# Mutating a helical minibinder against Blautia HPr

The target was an HPr family phosphocarrier protein from Blautia. Proteins of this family relay phosphoryl groups in bacterial sugar uptake.

Target sequence: MILEVMLNSEKDAVDFVSKITTFPEHVDLSYGHYSVDAKSILGVLGIGVGKKVRLSVYSDDTKTLEESIRGYIAS

The site was a largely helical surface, and the starting design was a minibinder of 76 residues that faced it with helices 1 and 3.

Starting design: SRRTRRELKEQLERFDKRMLKMMQSEEFNEKEFKELKKEAKEFYKEIKEAGGDEELLAMALAILRILHRYFAKARQ

Predicted structure:
Amino acid sequence: MILEVMLNSEKDAVDFVSKITTFPEHVDLSYGHYSVDAKSILGVLGIGVGKKVRLSVYSDDTKTLEESIRGYIAS
Amino acid sequence: SRRTRRELKEQLERFDKRMLKMMQSEEFNEKEFKELKKEAKEFYKEIKEAGGDEELLAMALAILRILHRYFAKARQ
Repeated sequence: MILEVMLNSEKDAVDFVSKITTFPEHVDLSYGHYSVDAKSILGVLGIGVGKKVRLSVYSDDTKTLEESIRGYIAS
Repeated sequence: SRRTRRELKEQLERFDKRMLKMMQSEEFNEKEFKELKKEAKEFYKEIKEAGGDEELLAMALAILRILHRYFAKARQ
């Protein structure tokens, strides 16, 4: 599943990563040509904040994960 | 060399977890910041001495840059 998310600050990025790490699914965050593990704070901050980025969740059932990060979903 | 690329990547993962834990705190943790900064500088040196893997060097510099911004934000 692919979602569009927006993290407006480093504090949002920390909270986002903290939530994502509680789930067993593989999750990528991407922007342009760059793709990082969404469970890595270094990776997520490396992409940067303040812009719409793509979240790729490799699972057929993402409802609980989506609810956990709902505040960051841009669309 | 004493440490392999795999072992250096494992240390990077440990930095990632420690940095996340420190940054989750609502209060600035000066002791952990200083420890992380010291260890990140040592990590950078180790990668450079091990042959200068450009990807690992870039990641080590990113750690130091993020730590710098964390410190600067805490002093506001």

On the target, the site comprised the helical residues E10, V14, V17, S18, T21, I41, L42, G43 and L45, together with the loop residues K39 and S40. Each variant was made from the current lead, meaning the best design up to that point. All structures and outcomes came from computation, and none was measured in an experiment.

## E13Q/H68R

Binder residues E13 on helix 1 and H68 on helix 3 had no lasting contact with the target. With glutamine and arginine in their places, the modelled interaction got stronger, and this variant became the current lead.

Neither new side chain settled against the target, so the contacts did not explain the gain. The pair made the binder more positive, which may have altered its overall electrostatics or the stability of its helices.

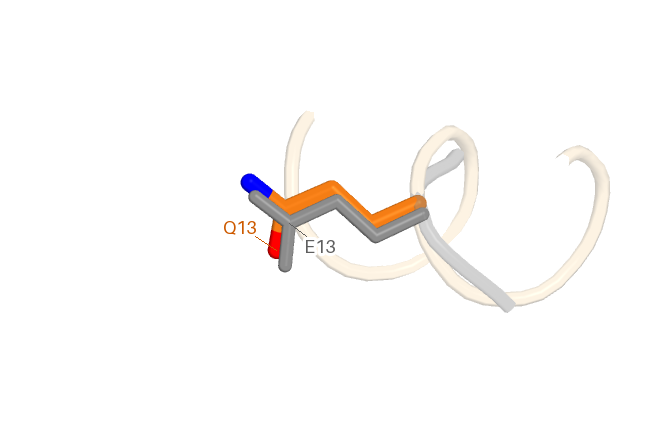
E13Q is shown with the old side chain in gray and the new one in orange; target residues, blue in close-ups, are too distant to appear here. Throughout, dashed lines are the polar contacts of just the one model drawn; the text follows the consensus of the predictions, so the two can differ.

## L20D/R69Y

Binder L20, on helix 1, rested against target V17 and I41, while R69, on helix 3, formed a salt bridge with target E10. Changing them to aspartate and tyrosine was predicted to weaken binding greatly, and the current lead was kept.

The variant could not be placed reliably on the target. Burying a carboxylate among hydrophobic side chains is costly, and tyrosine cannot form a salt bridge with glutamate, so either mutation could have been responsible.

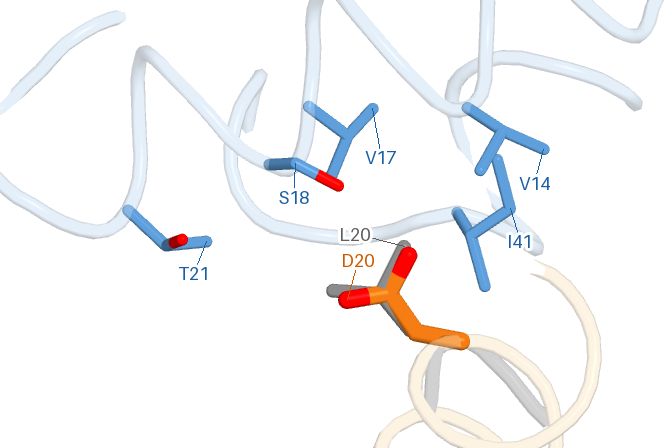
L20D, laid onto the earlier design's pose, is shown with target V14, V17, S18, T21 and I41.

## L20Q/I63A

This variant put glutamine in place of binder L20, which touched target V17 and I41, and alanine in place of I63, which reached from helix 3 to target L42. The calculation strongly disfavored the pair.

The binder shifted on the target. Q20 touched I41 but not V17, A63 still met L42, and binder Q24 lost its hydrogen bond to target S18. New contacts from binder F15, E54 and A62 to target L42, Y34 and L45, respectively, did not compensate. Both mutations removed hydrophobic surface that had probably helped to seat the helices.

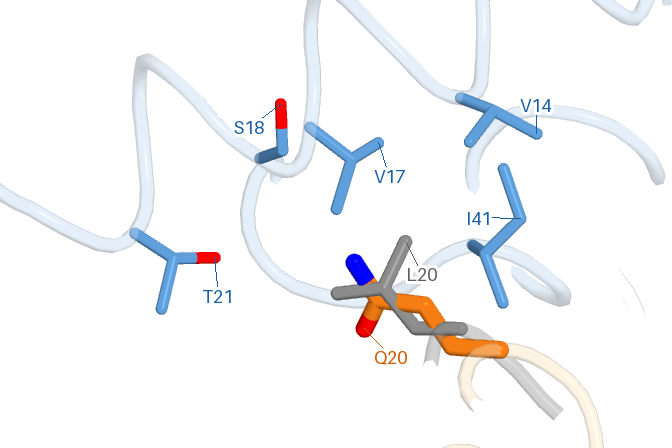
L20Q is shown beside target V14, V17, S18, T21 and I41.

## L12I/D16P

On helix 1, binder L12 only grazed target L42. D16 lay against target S40 and L42 and hydrogen-bonded to S40 and to the backbone of I41 and L42. Predicted affinity was far lower with isoleucine at 12 and proline at 16.

No dependable model of the complex emerged. Proline was the likelier cause, because it cannot reproduce the carboxylate's hydrogen bonds and tends to distort a helix, although its effect was not isolated.

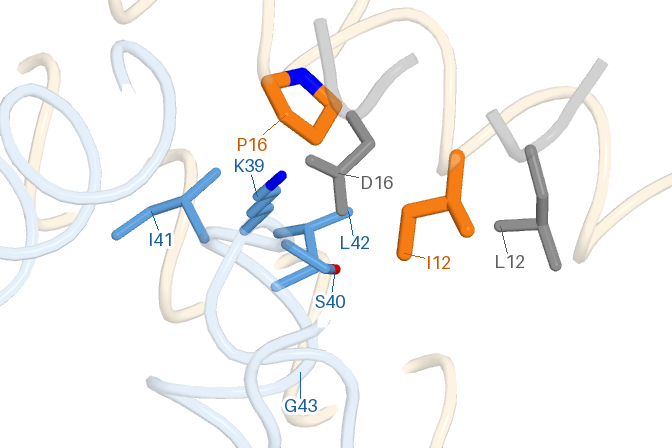
D16P and L12I are shown with target K39, S40, I41, L42 and G43.

## I66V/R69K

Two conservative mutations on helix 3 shortened binder I66, which touched target L42 and L45, and R69, the salt-bridge partner of target E10. Together they were computed to be highly unfavorable.

V66 reached L45 but not L42, and K69 made no persistent contact. Retaining the positive charge had not retained the salt bridge, perhaps because lysine lacks the reach and the broad hydrogen-bonding head of arginine.

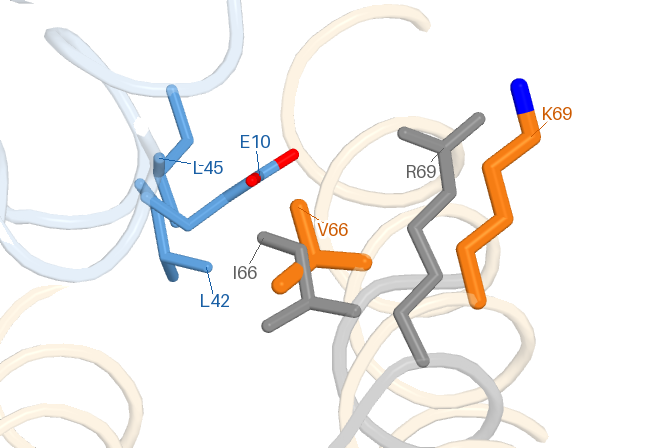
I66V and R69K are shown with target E10, L42 and L45.

## Q24S/E46D

Binder Q24, on helix 1, hydrogen-bonded to target S18, whereas E46, on helix 2, had no regular partner on the target. Shortening them to serine and aspartate was favored by the calculation, and both mutations joined E13Q/H68R in the current lead.

S24 preserved the hydrogen bond, and D46 stayed out of the interface. Serine has fewer rotatable bonds than glutamine and may have made the same bond at a smaller entropic cost, but a contribution from D46 could not be excluded.

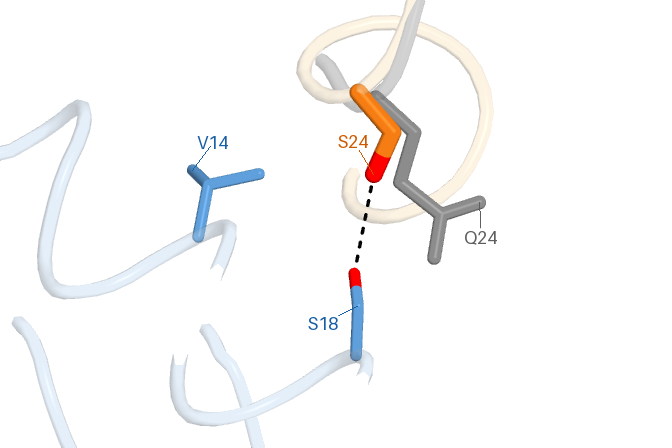
Q24S is shown next to target V14 and S18.

## M19Q/S24A

Glutamine replaced binder M19, which leaned from helix 1 onto target L42, and alanine replaced S24, the partner of target S18. The modelled interaction got much weaker.

Q19 only brushed L42, and A24 lay in marginal contact with target V14 and S18, with no hydroxyl for a hydrogen bond. Binder D16 also lost its bond to the L42 backbone, which suggested that the loosening had spread along helix 1.

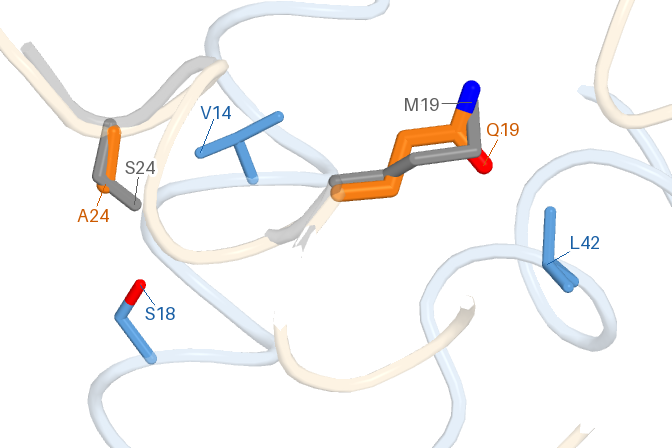
S24A and M19Q are shown with target V14, S18 and L42.

## L12A/L20V

In the current lead, L12 made glancing contact with target L42, and L20 sat among target V14, V17 and I41. Trimming them to alanine and valine gave a far lower predicted affinity.

The binder's position became uncertain, leaving no new contacts to interpret. Valine is hydrophobic, but it is shorter than leucine and less suited to a helix, so it may have filled this patch poorly.

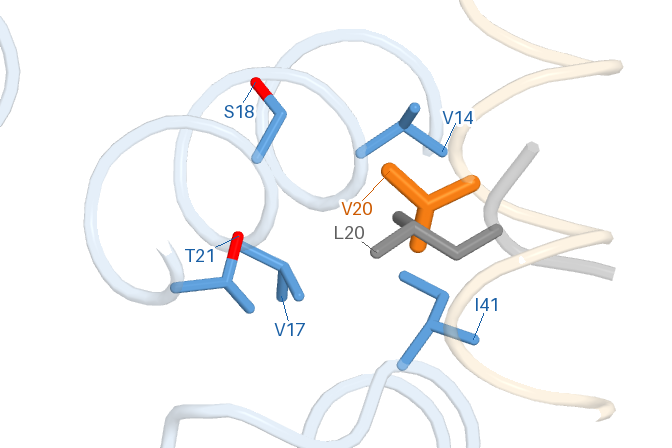
L20V is shown with target V14, V17, S18, T21 and I41.

## M23W/M59E

Binder M23, on helix 1, touched target V14, and M59, on helix 3, touched target L42. Their replacement by tryptophan and glutamate was predicted to weaken binding substantially.

W23 kept V14 and added target E10, and binder I66 picked up contact with L42, but E59 no longer engaged the target. A charged residue was probably a poor neighbor for L42, and the bulky indole may also have fitted awkwardly despite its wider reach.

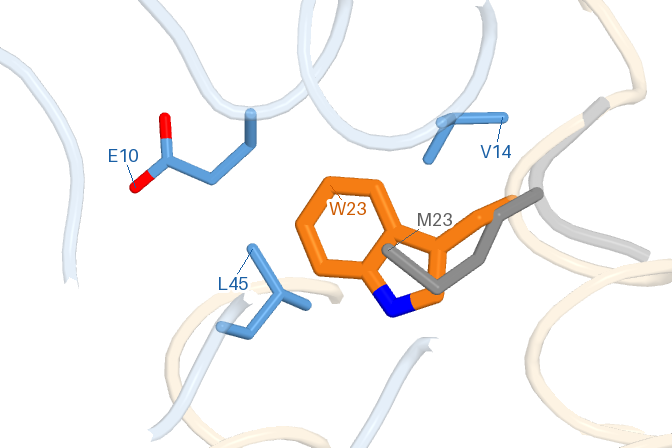
M23W is shown near target E10, V14 and L45.

## D16E/I66V

This variant lengthened binder D16, which hydrogen-bonded to target S40 and the backbone of I41 and L42, and shortened I66, which in the current lead rested on target L45. It was strongly disfavored by the calculation.

E16 and V66 kept the same partners as their predecessors, so the contacts offered no explanation. The longer acid may have bonded with strained geometry, or valine, also present in I66V/R69K, may have packed less snugly.

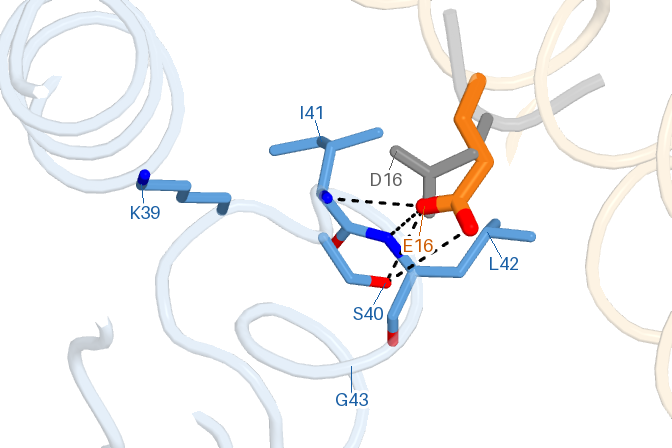
D16E is shown with target K39, S40, I41, L42 and G43.

## M59I/K73I

Isoleucine was introduced at two positions on helix 3: M59, which lay against target L42, and K73, which skimmed target E10. Predicted affinity was lower, and the current lead stood.

I73 remained at the edge of E10, while I59 lost steady contact with L42. The branched side chain may have been unable to span a gap that flexible methionine crossed. Removing a positive charge near E10 could have added to the cost.

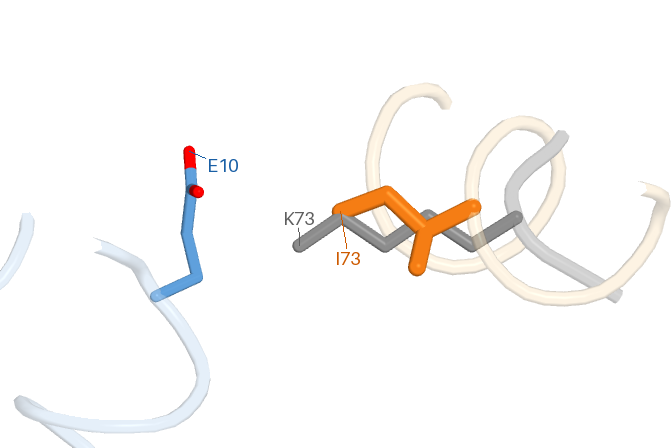
K73I is shown beside target E10.

## L12F/M19L

Binder L12 and M19 both faced target L42, the first loosely and the second closely. Mutating them to phenylalanine and leucine was computed to be unfavorable.

Both new side chains packed against L42, but binder M59 lost its contact with that residue. The side chains around L42 seemed to be interdependent, so that reshaping those on helix 1 could displace one on helix 3.

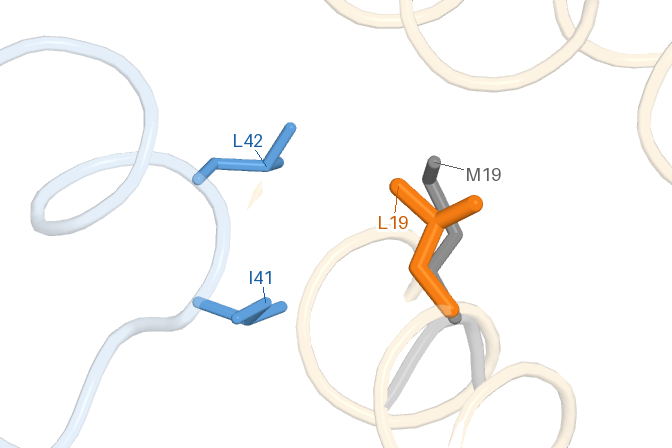
M19L is shown with target I41 and L42.

## L20V/S24N

Valine took the place of binder L20, which contacted target V14, V17 and I41, and asparagine took that of S24, which bonded to target S18. The modelled interaction became far weaker.

The binder moved, bringing V20 against target T21 and I41 and giving N24 a hydrogen bond to T21. Binder L12 and M23 now packed against target L42 and I41, respectively, and binder R65 formed a salt bridge with target E10. These gains apparently did not repay the loss of the original contacts at positions 20 and 24.

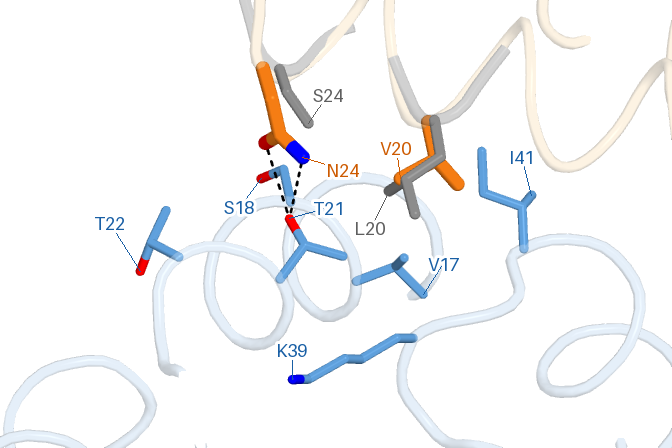
L20V and S24N, with the old binder laid onto the new pose, are shown with target V17, S18, T21, T22, K39 and I41.

## L20A/M23I

Binder L20 and M23, a helical turn apart, shared target V14, and L20 also covered V17 and I41. Exchanging them for alanine and isoleucine lowered predicted affinity sharply.

A20 retained only I41, and binder S24 lost its hydrogen bond to target S18. I23 touched target E10 and V14, and binder I66 gained target L42. Alanine probably left the hydrophobic patch underfilled, although I23 may have shared the blame.

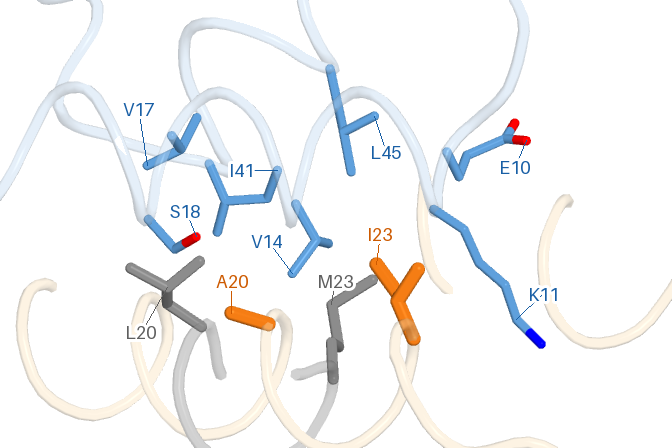
L20A and M23I are shown with target E10, K11, V14, V17, S18, I41 and L45.

## L20W/R69Y

Aromatic residues replaced binder L20, on the patch formed by target V14, V17 and I41, and R69, which paired with target E10. The calculation heavily disfavored this combination.

It produced no trustworthy bound arrangement. Tryptophan may have been too large for the space that leucine occupied, and tyrosine removed the charge that complemented E10.

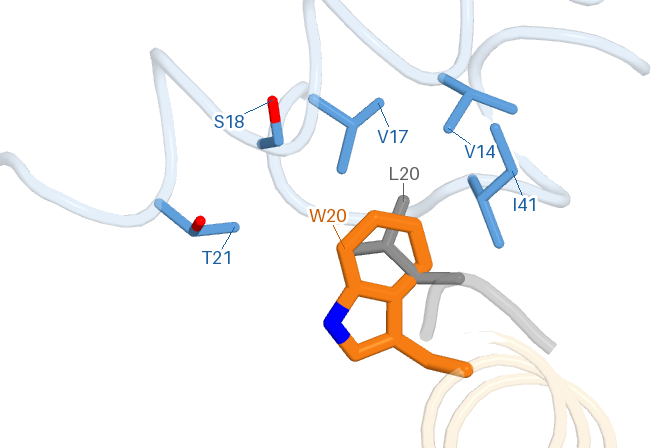
L20W is shown among target V14, V17, S18, T21 and I41.

## D16P/K73R

Binder D16, with its hydrogen bonds to target S40 and the adjoining backbone, became proline, and K73, in faint contact with target E10, became arginine. The pair was predicted to weaken binding severely.

As with L12I/D16P, the complex could not be modelled with confidence. Proline had now given the same result alongside two different mild mutations, which pointed to position 16 as the probable cause.

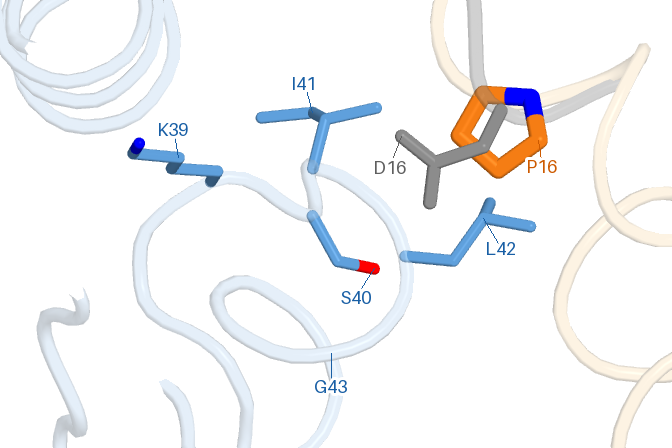
D16P, laid onto the earlier design's pose, is shown with target K39, S40, I41, L42 and G43.

## E13Q/Q24S/E46D/H68R and the target's preferences

The best design overall carried E13Q/Q24S/E46D/H68R. Its predicted affinity was far higher than that of the starting design, and its interface was modelled with confidence. Of the mutated residues, only S24 made steady contact with the target, so the contacts left much of the gain unexplained.

Final design: SRRTRRELKEQLQRFDKRMLKMMSSEEFNEKEFKELKKEAKEFYKDIKEAGGDEELLAMALAILRILRRYFAKARQ

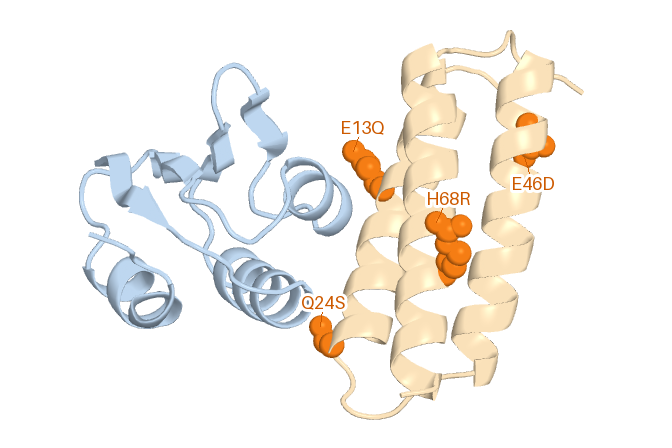
The final complex is shown with the target in pale blue, the binder in pale orange and the side chains that differ from the start as orange spheres.

On binder helix 1, the predictions favored aspartate at 16 to hydrogen-bond with target S40 and the backbone of I41 and L42, leucine at 20 to cover V14, V17 and I41, methionine at 23 against V14, and a small hydrogen-bonding serine at 24 facing S18. Around target L42 and L45, they favored a hydrophobic surface built from binder M19, M59, I63 and I66, with arginine at 69 to pair with target E10.

The calculation disfavored variants that put proline at 16, made position 20 smaller, larger or polar, placed polar residues at 19 or 59, or gave up the arginine at 69. Even conservative exchanges among the hydrophobic residues fared poorly, and added contacts did not guarantee a higher predicted affinity. Because the mutations came in pairs, each of these single-position preferences remained an inference.